# Fitting a nanobody to FtsQ

A lone glutamate, the only acidic residue at this site on the cell division protein FtsQ, projects from a helix beside a hydrophobic patch and an exposed strand. The binder is a nanobody, numbered sequentially along its chain, as is the target.

Target sequence: MKVLQGYREMGQMLAKDRFTLKEAAMTARRSWQLTLNNDIKLNLGRGDTMKRLARFVELYPVLQQQAQTDGKRISYVDLRYDSGAAVGWAPLPPEESTQQQNQAQAEQQ

Starting design: QVQLVESGGGLVQPGGSLRLSCAASGFTSPPSLMNWYRQVPGQGLEWVTSILLSGSTVYADSVKGRFTVSRDNPKSTVSLQMNSLKPEDTGVYYCMAIEDLTTGDKHWGQGTQVTVSS

Folding the sequences together gives this model.
């Protein structure tokens, strides 16, 4: 399978769900690592990358709900596990935290 | 009326294992999302893991490789297998269900205590 074809397929799938690929890399062990436009890093590994990417898309609403609840952002999603994913969090940038808090307060008013 | 009941907590030594269970009742269909949270004394709730109706799972990085979540949709149960337990895993573990992600309404259990101590 050509590396370029895999890159294009992943980009097209992500675009359907309003993600944009910022960077994609294949490691020496032929493992895919992606960075999305919102700086989320995905570790897809060597397995069925399209199924793993689809799993990320399915999980994203769950992860975003948790991120909003905790006032954090998704830093990485590790999809290299058999049947699941692991997530790492990062703090929101200070300006984004202020905007989100201000928007919530304004909506209450 | 929706009810969630956790069980299986207890006292265990570091390196030990426990299996938690959460029995759900009162849902008209299996919930879209089943979750485990824990509350460490003196801190807020920490998300531990989620499992979707599809069986897809996601874990907090701190528990990956040690915890395994599973669900039995016909029996409306979710389980959490906890291996290689550490003292920092001590807390009250809560089951939480979201029936439909578009509404996001949350249903919480009462919690089960897990204590990891020498």
């Amino acid at each position: 399978m050509k590396v370029l074809q895999g890159y294009r397929e992943m980009g097209q799938m992500l675009a359907k769900d309003r993600f944009t690929l910022k960077e994609a890399a294949m490691t020496a062990r032929r493992s895919w690592q992606l960075t999305l436009n919102n700086d989320i890093k995905l570790n897809l590994g060597r397995g069925d990358t399209m199924k793993r990417l689809a799993r990320f898309v399915e999980l994203y609403p769950v992860l975003q709900q948790q991120a909003q609840t905790d006032g954090k952002r998704i830093s990485y999603v590790d999809l290299r596990y058999d049947s699941g994913a692991a997530v790492g969090w990062a703090p929101l940038p200070p300006e984004e935290s202020t905007q989100q808090q201000n928007q919530a307060q304004a909506e209450q008013q | 009326q929706v009810q969630l009941v956790e069980s299986g907590g207890g006292l265990v030594q570091p390196g030990g294992s426990l299996r938690l269970s959460c029995a759900a009742s009162g849902f008209t269909s299996p919930p879209s999302l089943m979750n485990w949270y824990r509350q460490v004394p003196g801190q807020g709730l920490e998300w531990v893991t989620s499992i979707l109706l599809s069986g897809s799972t996601v874990y907090a990085d701190s528990v990956k490789g040690r915890f395994t979540v599973s669900r039995d949709n016909p029996k409306s149960t979710v389980s959490l297998q906890m291996n290689s337990l550490k003292p920092e895993d001590t807390g009250v573990y809560y089951c939480m269900a979201i029936e439909d992600l578009t509404t996001g309404d949350k249903h919480w259990g009462q919690g089960t205590q897990v204590t990891v101590s020498s």

All structures and outcomes here are a model's predictions, unverified by experiment.

At the start, binder T57, Y59 and D61 pair through their backbones with the target strand at A85 and V87. Binder S54 and S56 hydrogen-bond to the glutamate, E58, while binder L33, L52, V58 and L101 lie against its helix. Each variant is built on, and compared with, the best design so far, called the template. Swaps always refer to the binder.

## Variant 1: T57A

Problem: Does T57A help or harm binding?

Solution: Neither, really, by prediction, so the template stays. In CDR2, binder T57 bonds to target A85 through its backbone, which alanine could also do. The variant's pose is too uncertain to confirm this.

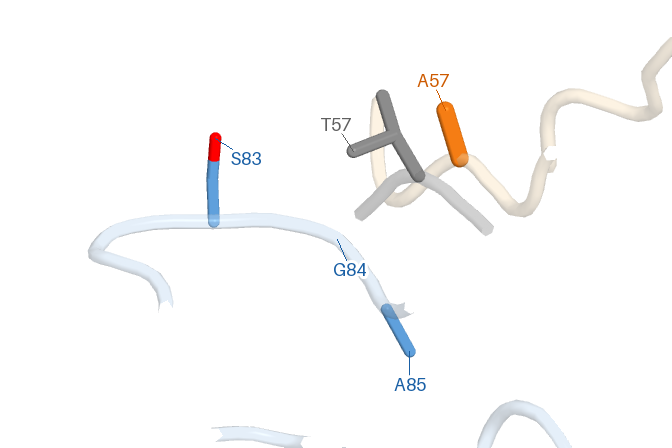
T57A near target S83, G84 and A85, with the old side chain gray, the new one orange and target residues blue. Dashes in these pictures mark polar contacts in a single prediction; the description keeps to bonds found in a majority of the models.

## Variant 2: T57A and V58A

Problem: What do T57A and V58A together do to affinity?

Solution: They raise predicted affinity, and both enter the template. Binder A57 keeps the backbone bond to target A85. Binder V58 touches target L59, L63, A85 and V87, whereas A58 touches only L59. Since T57A alone is neutral, V58A appears to make the difference, at least alongside A57. A smaller side chain may let the paired strands settle more comfortably.

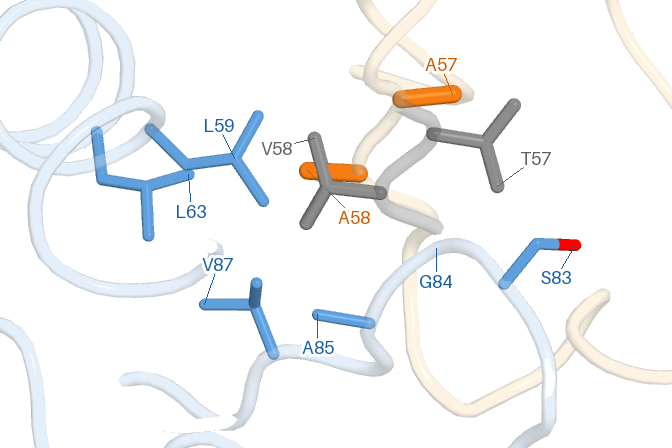
T57A and V58A with target L59, L63, A85 and V87.

## Variant 3: S56K

Problem: What would you expect from S56K?

Solution: Expect much weaker binding; the template stands. Binder S56 in CDR2 hydrogen-bonds to target E58 and rests against L59. No reliable pose emerges with lysine. Although it might pair with E58, its charge may sit badly near target R55 and the nonpolar L59.

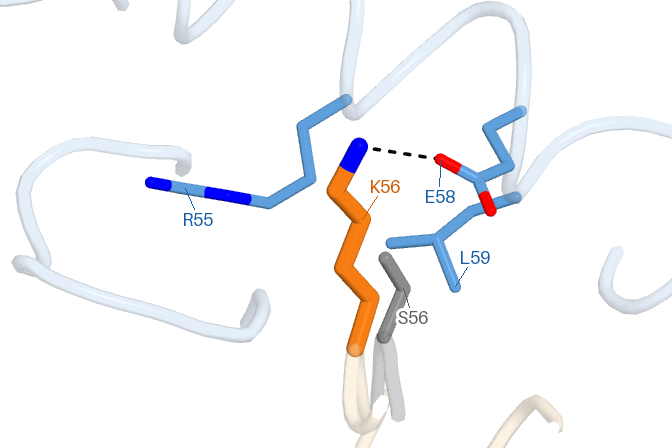
S56K beside target R55, E58 and L59.

## Variant 4: A57L

Problem: Would A57L make a stronger or a weaker candidate?

Solution: Weaker, the model suggests, so alanine stays. Binder A57 bonds backbone to backbone with target A85, and the leucine variant cannot be placed with confidence. Threonine and alanine are both tolerated, so leucine's greater bulk may disturb the strand pairing.

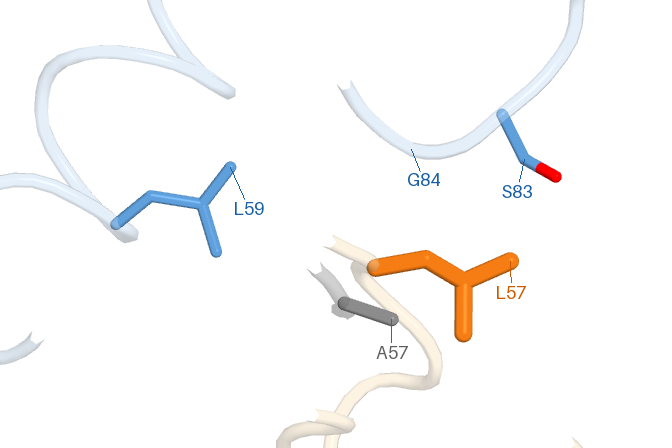
A57L near target L59, S83 and G84.

## Variant 5: S50H

Problem: Does S50H gain or lose affinity compared with the template?

Solution: It loses a great deal of predicted affinity and is dropped. Binder S50 in CDR2 only grazes target V62. Histidine's contacts are uncertain, but its ring probably needs more room than the helix leaves.

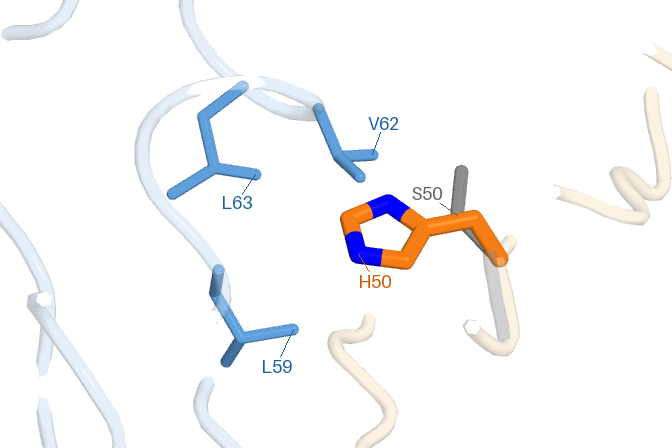
S50H laid onto the template's pose, with target L59, V62 and L63.

## Variant 6: A58L

Problem: Does the A58L variant bind less well than the template?

Solution: Yes, far less well by prediction, and alanine remains. Binder A58 nestles against target L59, while leucine yields no dependable pose. The surroundings are hydrophobic, yet the results for alanine, valine and leucine suggest that space is the limit here.

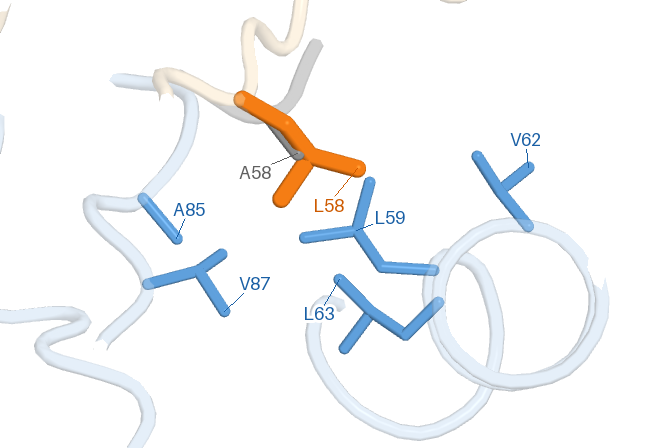
A58L among target L59, V62, L63, A85 and V87.

## Variant 7: S54T

Problem: Put plainly, does S54T help or harm binding?

Solution: Neither, in the model, so the template keeps serine. Both side chains offer a hydroxyl from CDR2, and both hydrogen-bond to target E58. Binder L52 loses its contact with target L59, at no evident net cost.

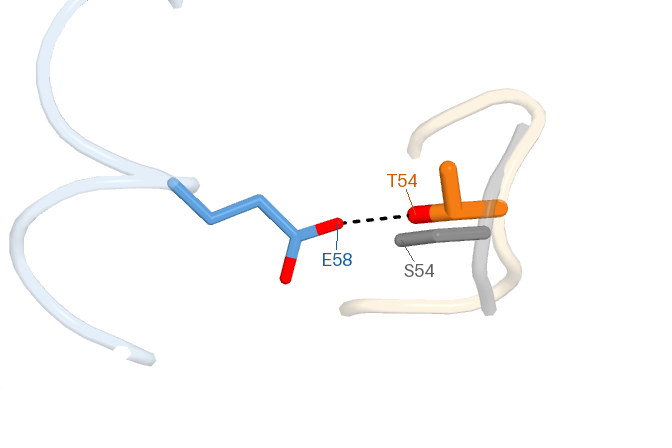
S54T beside target E58.

## Variant 8: L52M

Problem: What does L52M do to affinity for the target?

Solution: It reduces predicted affinity and is not kept. Binder L52 in CDR2 lies across target E58, L59 and V62; methionine's placement is unresolved. Both are hydrophobic, so leucine's compact, branched shape may suit the helix better than a flexible chain.

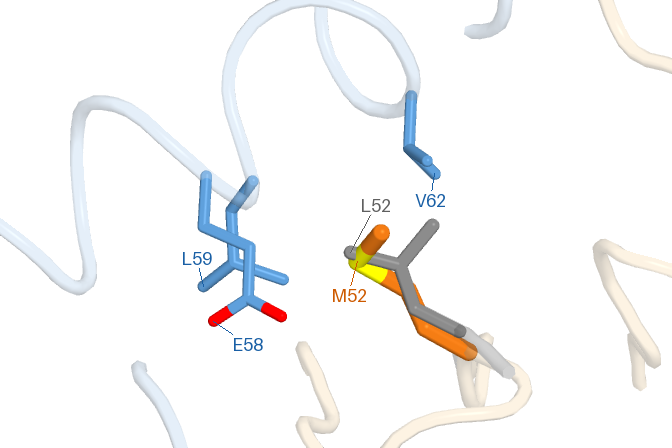
L52M with target E58, L59 and V62.

## Variant 9: K106D

Problem: What would you expect if K106D were tested?

Solution: Expect weaker binding, probably; lysine stays. Binder K106 in CDR3 merely brushes target T69, and the aspartate variant has no trustworthy pose. The swap reverses a charge, but the contacts do not explain the loss.

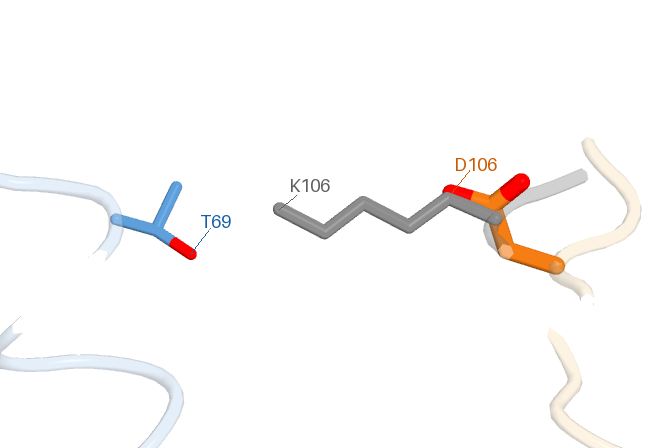
K106D near target T69.

## Variant 10: S56D

Problem: Is the S56D variant a stronger or a weaker candidate?

Solution: Much weaker, by prediction, so it is set aside. Binder S56 bonds to target E58 and touches L59; where aspartate would sit is unclear. It may repel E58, and since lysine also fares badly, this spot may disfavor charge of either sign.

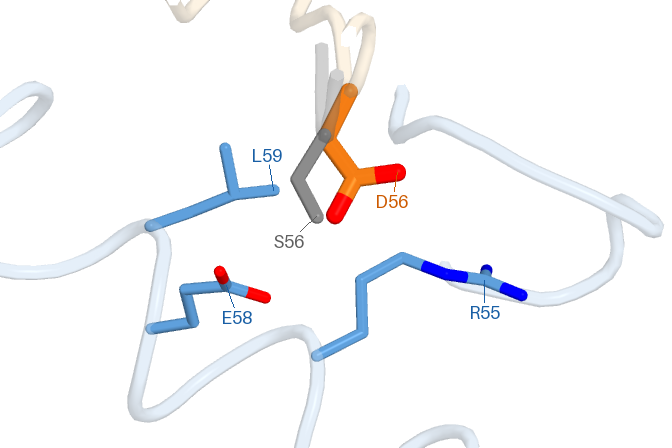
S56D beside target R55, E58 and L59.

## Variant 11: S54Q

Problem: Explain whether S54Q gains or loses affinity.

Solution: It loses computed affinity, leaving the template unchanged. Serine and threonine at this position each reach target E58 with a short hydroxyl side chain. Glutamine gives no settled pose, and its amide may extend too far to make the same bond.

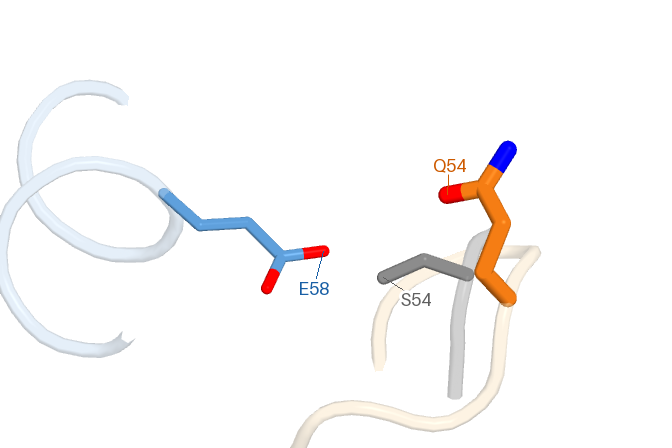
S54Q beside target E58.

## Variant 12: L52K

Problem: Does the L52K variant bind less well than the template?

Solution: Yes, predicted binding falls sharply, and leucine is retained. Binder L52 covers target E58, L59 and V62. The lysine variant is not reliably placed, but putting a charge against L59 and V62 plausibly costs more than attraction to E58 repays.

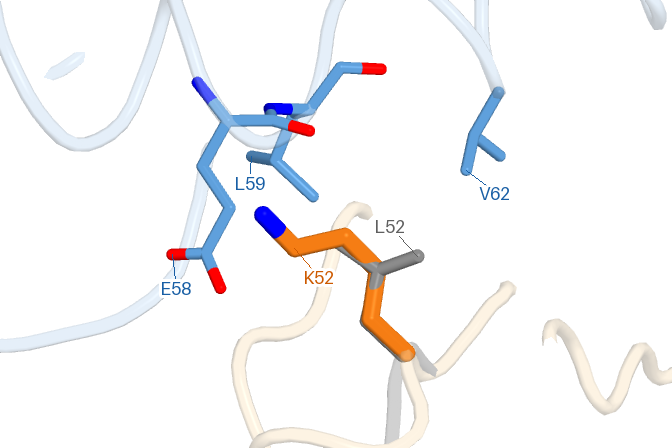
L52K laid onto the template's pose, with target E58, L59 and V62.

## Variant 13: S56L

Problem: Does S56L help or harm binding?

Solution: It helps, the model predicts, and joins the template. Binder L56 gives up serine's hydrogen bond to target E58 and lies against R55, E58 and L59, while binder L52 loses touch with L59. Arginine and glutamate have nonpolar stems beneath their charged tips, and covering these may be worth more than the lost bond.

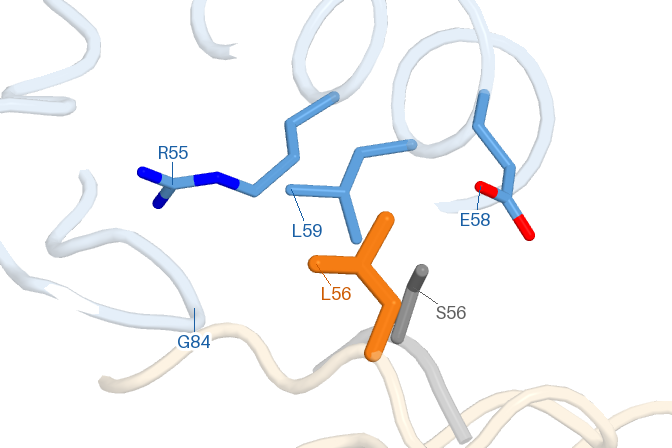
S56L with target R55, E58, L59 and G84.

## Variant 14: L33K

Problem: What does L33K do to affinity?

Solution: It reduces modelled affinity, so leucine stays. This CDR1 position contacts target V62 before and after the swap. The difference is probably chemical: lysine's stem can lean on valine, but its charged tip gains nothing from a nonpolar neighbor.

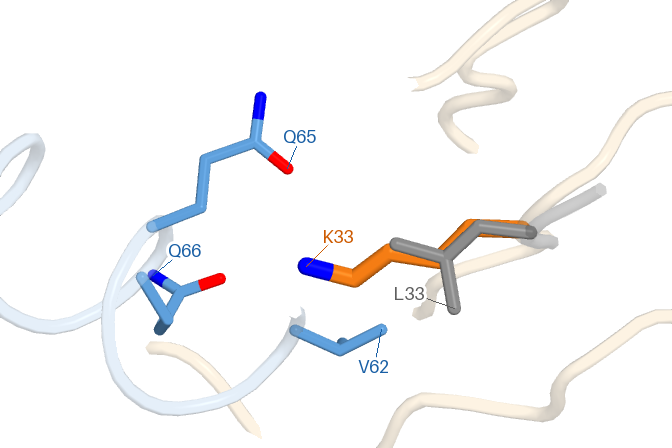
L33K near target V62, Q65 and Q66.

## Variant 15: S50R and S54D

Problem: What would you expect from S50R combined with S54D?

Solution: Expect far weaker binding; neither swap is kept. In the template, binder S50 skims target V62 and binder S54 bonds to target E58. The variant's pose is uncertain. Arginine may crowd the helix and aspartate may repel E58, but their effects cannot be separated.

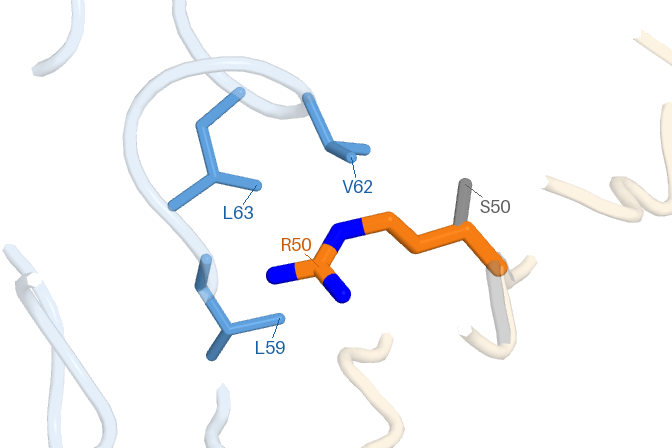
S50R laid onto the template's pose, with target L59, V62 and L63.

## Variant 16: M34V

Problem: Would M34V make a stronger or a weaker candidate?

Solution: Stronger, by prediction, and it becomes the template. Neither residue at this CDR1 position makes lasting contact with the target. Elsewhere, binder W47 gains contact with target L63, and binder L52 loses contact with target V62. Valine may adjust the nanobody's internal packing, though the contacts offer no direct explanation.

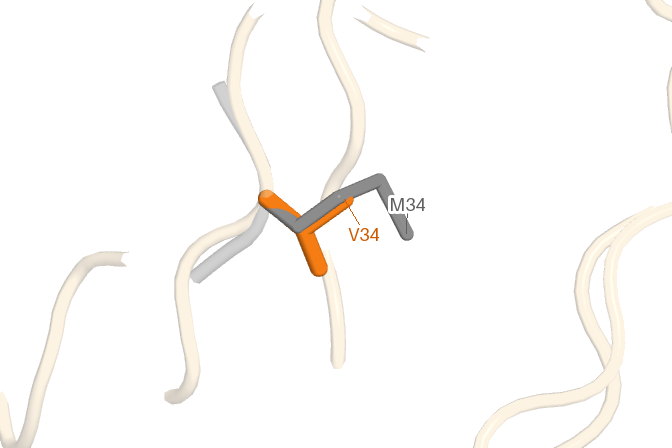
M34V, with no target residue close enough to draw.

## Variant 17: L56K

Problem: Does L56K gain or lose affinity compared with the template?

Solution: It loses heavily in predicted affinity and is discarded. Binder L56 spans target R55, E58 and L59, whereas lysine again gives no clear pose. As with S56K and S56D, a charge seems poorly suited to this patch.

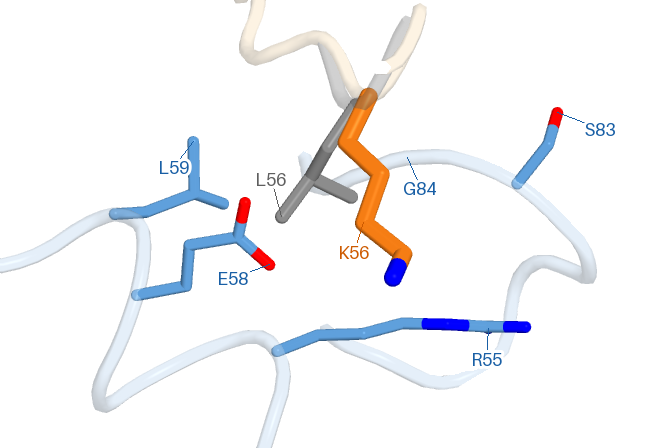
L56K laid onto the template's pose, with target R55, E58 and L59.

## Variant 18: I98K

Problem: Does the I98K variant bind less well than the template?

Solution: No, it is predicted to bind better and is carried forward. Binder I98 in CDR3 has no consistent target contact, but K98 hydrogen-bonds to target Q65. Binder L101 now meets target V62, and binder T102 touches target P61 and makes a backbone hydrogen bond to Q65. Lysine's reach and polar tip may help seat the loop on the helix.

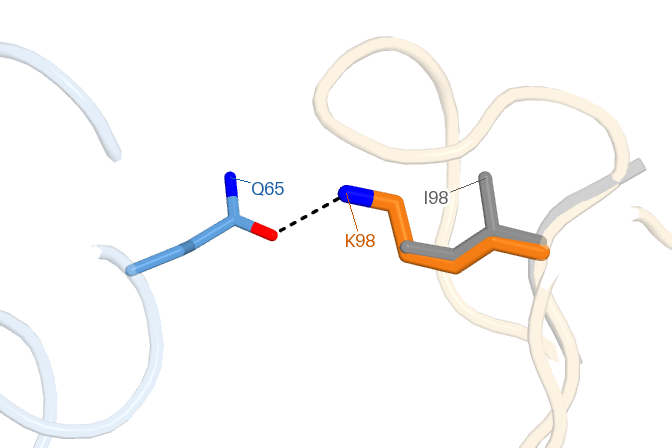
I98K beside target Q65.

## Variant 19: S50W and L56K

Problem: Do S50W and L56K together help or harm binding?

Solution: They harm predicted binding greatly, and the template holds. Binder S50 scarcely reaches target V62, while binder L56 covers target R55, E58 and L59; the new contacts are unresolved. L56K is already very damaging alone, so tryptophan's share is unknown, although crowding would fit the S50H result.

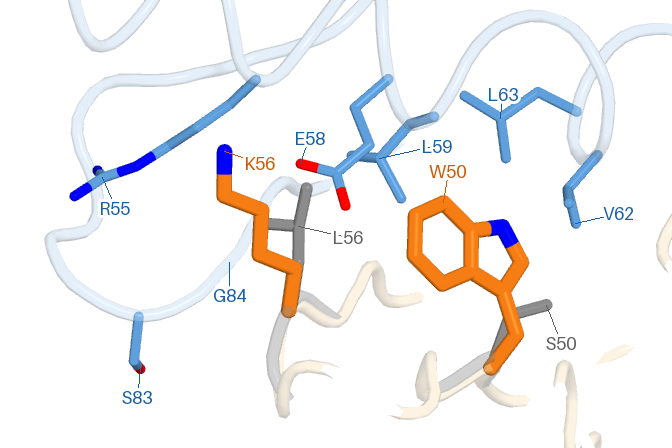
S50W and L56K laid onto the template's pose, with target R55, E58, L59, V62 and L63.

## The resulting design

The best design is variant 18, which carries M34V, S56L, T57A, V58A and I98K. It is predicted to bind far better than the start, with a confidently modelled interface.

Final sequence: QVQLVESGGGLVQPGGSLRLSCAASGFTSPPSLVNWYRQVPGQGLEWVTSILLSGLAAYADSVKGRFTVSRDNPKSTVSLQMNSLKPEDTGVYYCMAKEDLTTGDKHWGQGTQVTVSS

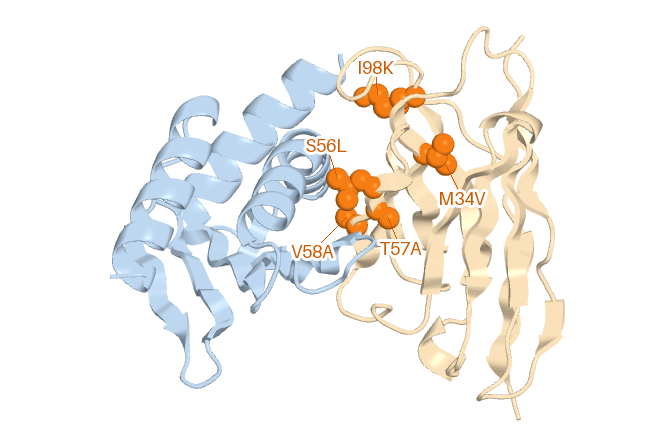
The final complex, with the target pale blue, the binder pale orange and side chains that differ from the start as orange spheres.

## What FtsQ wants from a binder

The predictions favor a binder that pairs with the target's strand while covering its helix. Binder A57, Y59 and D61 supply backbone bonds to target A85 and V87. The framework contributes too: W47 lies against target L63, Q66, V87 and W89, Y37 bonds to target Q66, D61 bonds to target Y76, and K64 rests on target Y81 and A86.

Within CDR2, the model prefers small residues where space seems tight: serine at 50, alanine or threonine at 57, and alanine at 58. It favors a short hydroxyl at 54 for target E58, and leucines at 33, 52 and 56 along the helix. Lysine at binder position 98 reaches target Q65, and valine at 34 appears to help indirectly.

The predictions argue against bulk at binder positions 50, 57 and 58, lysine at 33 or 52, and either charge at 56. Methionine at 52, glutamine at 54 and aspartate at 106 also fare worse. Around target E58, they favor a neutral hydrogen bond and nonpolar cover over an opposite charge.